Fitting a minibinder to a streptococcal DUF6985 protein

The surface this binder covers is mostly loop, with a little strand and helix, and it mixes aspartates with hydrophobic side chains. It belongs to a DUF6985 domain-containing protein from Streptococcus. All structures and outcomes here are computed predictions, untested by experiment.

Target sequence, possibly one domain of the protein: MKIVHPVFGELTFNNGWTKSIKLNIFKKEFSVEINIDADEDAVFDENQIKAFEFFFSDIQNCVTQAENGIVGYYNSIIDEVIDRLDSDSNFGQKLLNAKDNPSEIFKFLTVKQIMIPMNFDDNTREAGFICYCEWDIENGVGIKYINEQISEIGFQDILL

Starting 64-residue minibinder: QIEVEQIDDNLFVELEFGGNWFYVSLDRKQPRGTKMDYEDPGPSFADKRKVKRIVKAVLEEYRQ

The binder lays its helix across this surface, with a strand and a loop also reaching target F120. Each trial alters the baseline, meaning the best design so far.

Trial 1 changes P to K at position 31 and K to V at position 52. Both old residues touch target F120, and K52 hydrogen bonds to the backbone of target M118 and L160. The variant underperforms in silico. With no reliable pose, neither change can be singled out.

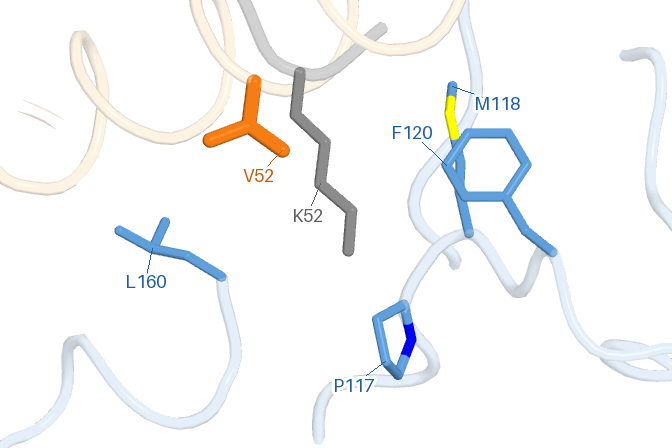
K to V at position 52, old side chain gray and new orange, with target M118, F120 and L160 in blue. Here and below, any dashes link polar atoms that lie close in one sampled model; the description keeps to bonds found in a majority of the models.

Trial 2 changes F to E at position 17, P to K at position 31 and R to K at position 32. F17 has no stable target contact, P31 meets target F120, and R32 bonds with target D121 and T124. In silico, this underperforms badly. The pose is uncertain; charge replacing a strand's aromatic ring may disturb the fold.

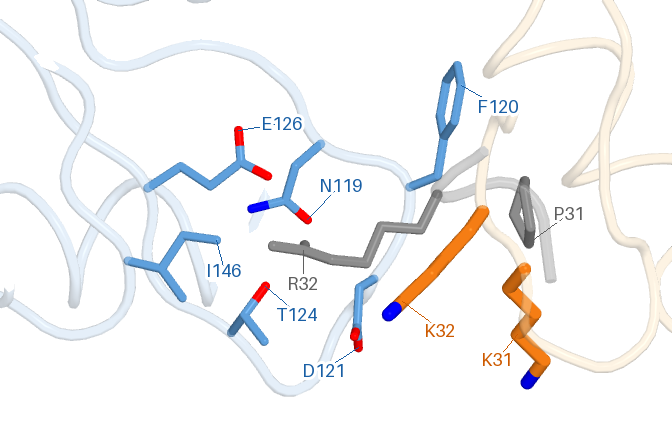
P to K at position 31 and R to K at position 32, near target F120, D121 and T124.

Trial 3 changes S to H at position 25, a strand site without lasting target contact. It ties with the baseline in silico and is not kept. Histidine finds no partner either, which probably explains the tie.

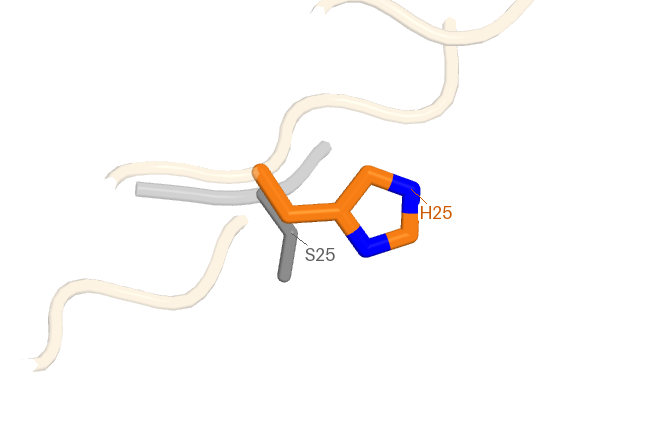
S to H at position 25, with no target residue close enough to draw.

Trial 4 changes I to E at position 7, R to K at position 32 and L to Y at position 59. I7 is off the interface, R32 bonds with target D121 and T124, and L59 touches target F120. The trio outperforms in silico and becomes the baseline. K32 keeps the D121 salt bridge, and Y59 rests against F120. Aromatic pairing may help, though no change is isolated.

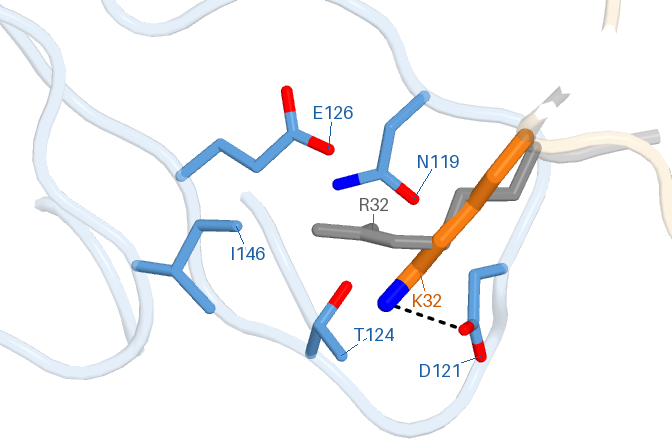
R to K at position 32, near target D121 and T124.

Trial 5 changes P to K at position 31, R to Q at position 49 and K to V at position 52. On the target, P31 touches F120, R49 bonds with N15, N35 and D37, and K52 holds the backbone. The result underperforms in silico. Q49 hydrogen bonds to target N15 and D37, but V52 only touches target L160, so lost backbone bonds are a plausible cost.

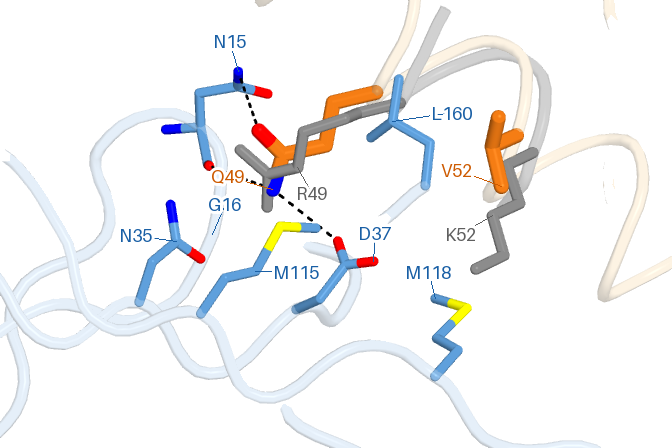
R to Q at position 49 and K to V at position 52, near target N15, D37 and L160.

Trial 6 repeats R to Q at position 49 and K to V at position 52, replacing the same bonding residues, and adds Q to R at position 6, off the interface. It too underperforms in silico. Q49 and V52 settle as before, and with P31 intact, suspicion falls on the shared pair.

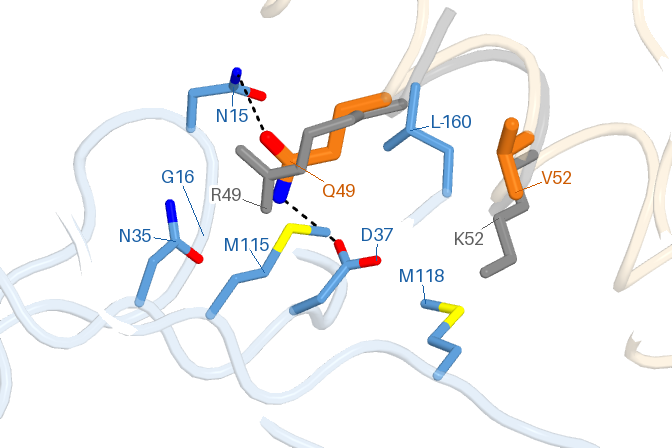
R to Q at position 49 and K to V at position 52, beside target N35, D37 and M118.

Trial 7 changes K to T at position 50, K to V at position 52 and K to M at position 56. On the target, these lysines respectively touch N15, bond to backbone and form a salt bridge with D45. The design underperforms heavily in silico. T50 grazes target N15, while V52 and M56 keep only hydrophobic contacts. Shedding so much positive charge probably suits this acidic surface poorly.

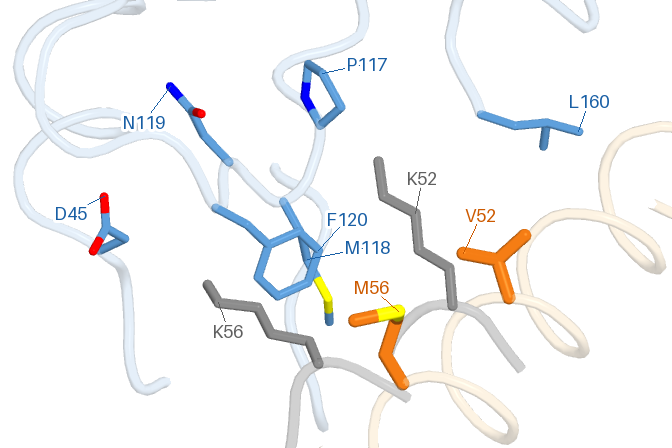
K to V at position 52 and K to M at position 56, near target D45, F120 and L160.

Trial 8 changes K to L at position 32, F to L at position 45 and R to D at position 49. K32 and R49 pair with target D121 and D37, while F45 lies against target I130, Q156, D157 and L160. In silico, it underperforms by a wide margin. No dependable pose emerges, but D49 could repel target D37.

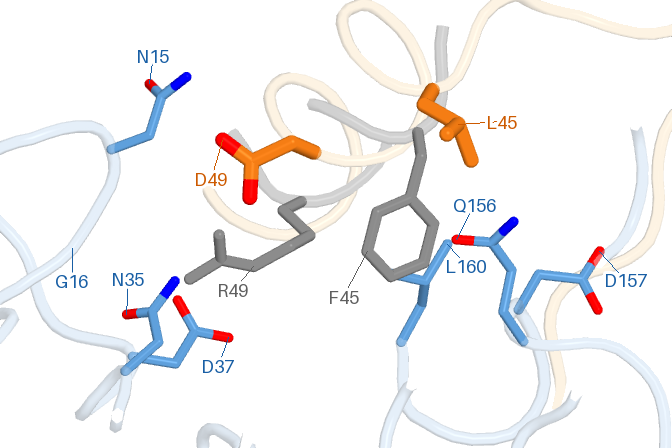
F to L at position 45 and R to D at position 49, near target D37, D157 and L160.

Trial 9 changes F to N at position 45 and R to K at position 63. F45 covers the patch around target I130, and R63 pairs with target D122. This underperforms in silico. The binder shifts, N45 bonds to target N15, and K63 has no stable partner. A small polar residue probably cannot replace the ring's packing.

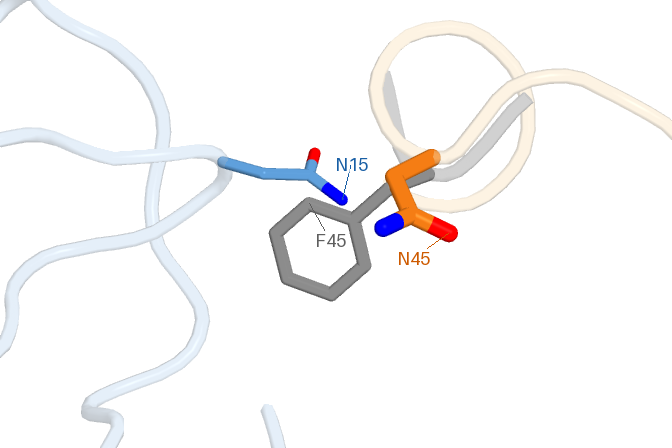
F to N at position 45 near target N15, with the old binder overlaid on the new pose.

Trial 10 changes G to M at position 33, where glycine makes no lasting target contact. Methionine outperforms in silico and joins the baseline. M33 and binder L26 now lean on target F120, suggesting a benefit from burying more of that ring.

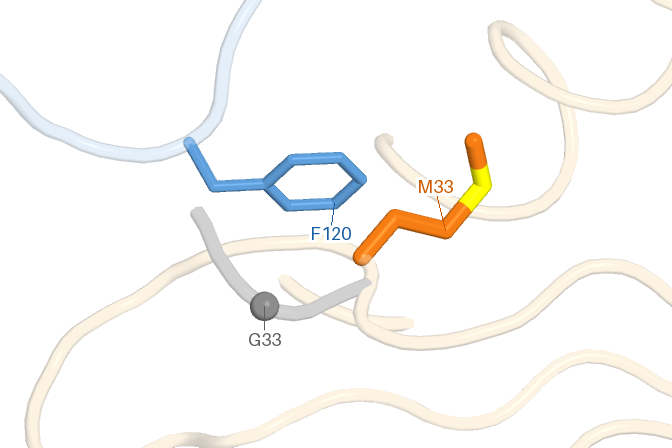
G to M at position 33 near target F120, with the old binder overlaid on the new pose.

Trial 11 changes K to Y at position 52 and K to L at position 56. Both lysines bond to target backbone, and K56 also reaches target D45. The pair underperforms in silico. Y52 touches target L160 and L56 target M118, apparently too little to repay the lost polar bonds.

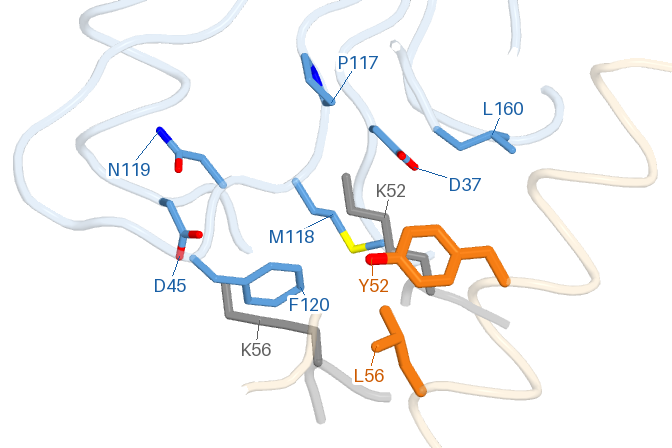
K to Y at position 52 and K to L at position 56, near target D45, M118 and L160.

Trial 12 changes L to Y at position 26 and K to Y at position 48. L26 touches target F120, and K48 forms a salt bridge with target D157. The variant underperforms severely in silico. Its placement is unresolved, leaving crowding and lost charge as guesses.

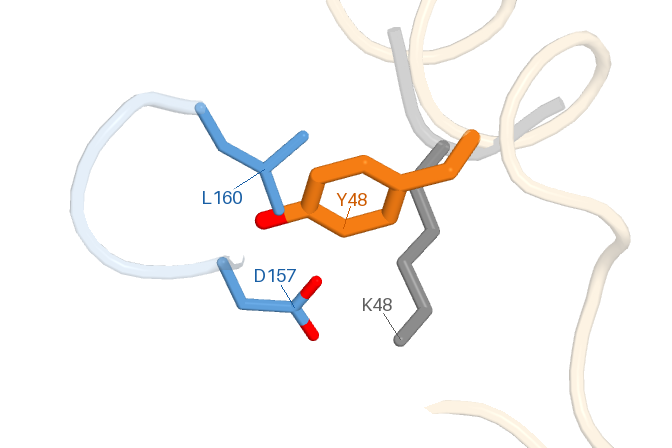
K to Y at position 48 near target D157 and L160, with the variant overlaid on the earlier pose.

Trial 13 changes K to R at position 52, where lysine bonds to the backbone of target M118 and L160. Arginine greatly underperforms in silico. Both bonds survive, so the contacts do not explain the drop. Charge alone seems insufficient here.

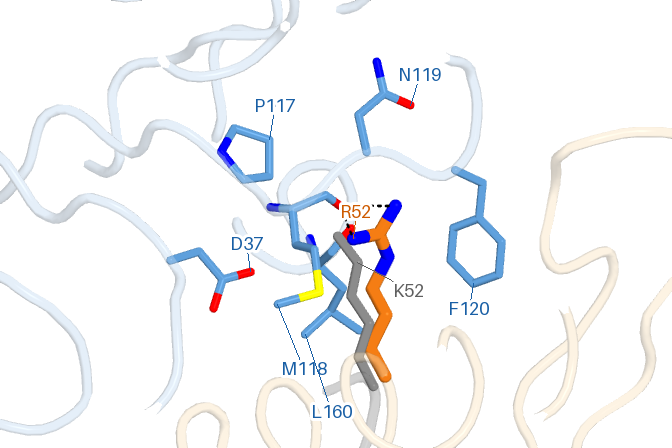
K to R at position 52, near target M118, F120 and L160.

Trial 14 changes R to K at positions 49 and 63, which pair with target D37 and D122. In silico it is about level, and the baseline stays. Both salt bridges go, though K49 still bonds to target N15 and N35, suggesting neither bridge is essential.

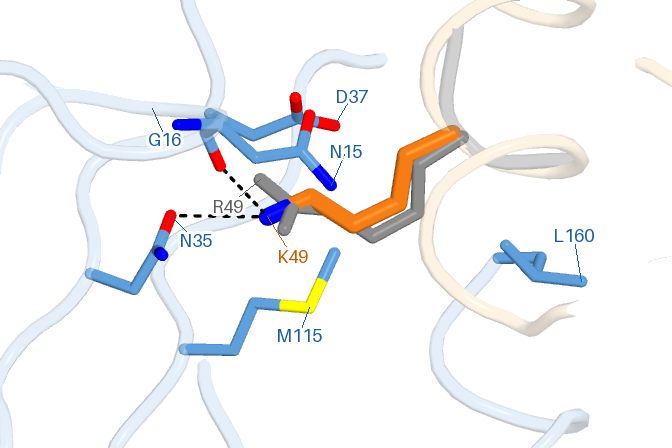
R to K at position 49, near target N15, N35 and D37.

Trial 15 changes R to H at position 49 and R to Y at position 53. Both arginines engage target N15 and D37, and R53 also pairs with target D39. The design underperforms sharply in silico. There is no trustworthy pose, but removing both charges may leave those aspartates unpartnered.

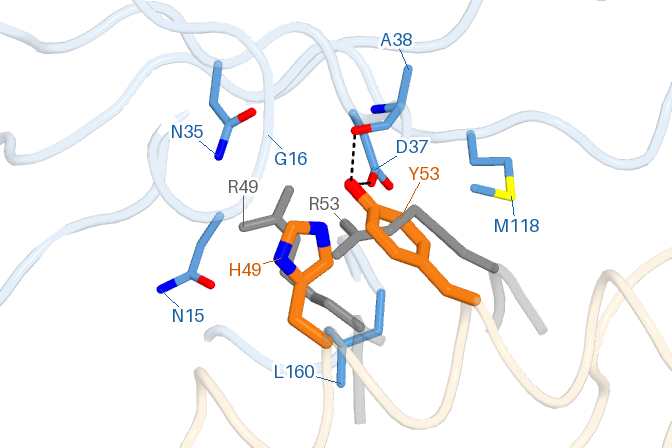
R to H at position 49 and R to Y at position 53, near target N15, D37 and M118.

Trial 16 changes F to A at position 45 and K to R at position 56. F45 sits against target I130 and L160, while K56 bonds with target D45 and N119. In silico, the pair falls far short, underperforming the baseline. Its pose is uncertain. Losing the ring would fit trial 9, though R56 may contribute.

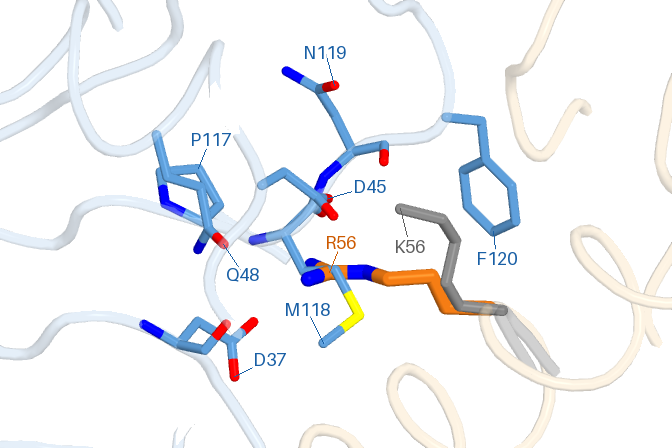
K to R at position 56 near target D45 and N119, with the variant overlaid on the earlier pose.

Trial 17 changes R to L at position 28, a loop site off the interface, and R to Q at position 49, which bonds with target N15, N35 and D37. This outperforms in silico, and both changes are kept. L28 makes no stable contact, Q49 bonds only to target N15, and binder K52 takes up the D37 salt bridge. Valine could not do that in trials 5 and 6, which may explain the contrast, though the gain could also come from L28.

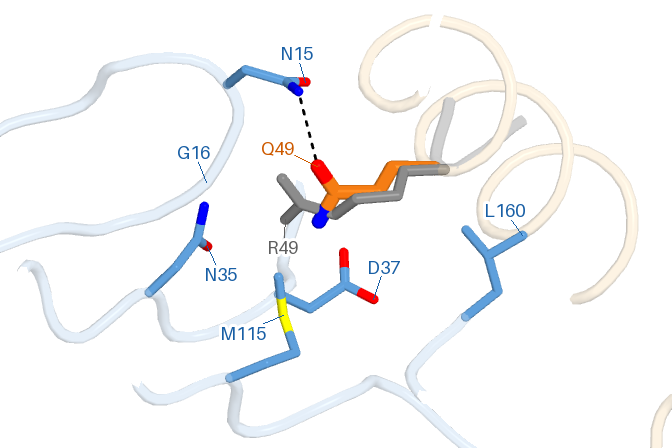
R to Q at position 49, near target N15, N35 and D37.

The trial 17 design is the best overall and far outperforms the start in silico. It carries E7, L28, K32, M33, Q49 and Y59.

Final sequence: QIEVEQEDDNLFVELEFGGNWFYVSLDLKQPKMTKMDYEDPGPSFADKQKVKRIVKAVYEEYRQ

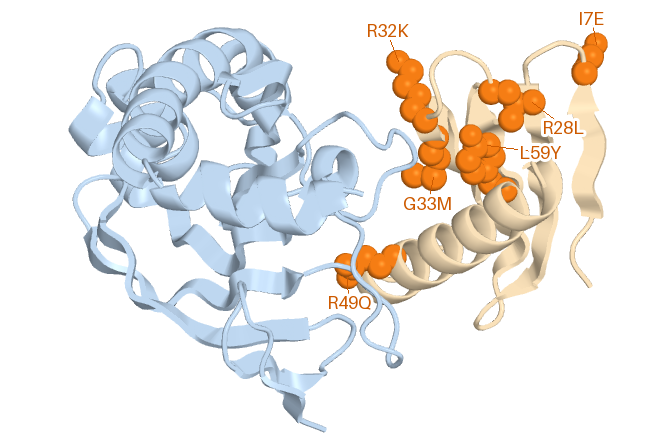
The final complex, target pale blue and binder pale orange, with side chains that differ from the start as orange spheres.

The predictions favor a positively charged binder helix: K48 facing target D157, K52 reaching target D37 and the M118 backbone, R53 beside target D37, and K56 pairing with target D45. Only position 52 among these is tested alone, and it prefers lysine to arginine. Position 49 is more forgiving, accepting lysine or glutamine that bonds to target N15 when K52 is present.

They also favor hydrophobic cover: phenylalanine at binder position 45 against target I130 and L160, and binder L26, P31, M33, V55 and Y59 around target F120, with the clearest evidence for M33. The combined changes argue against shrinking F45, placing an acid at position 49, or trading the helix's charged contacts for hydrophobic or aromatic side chains.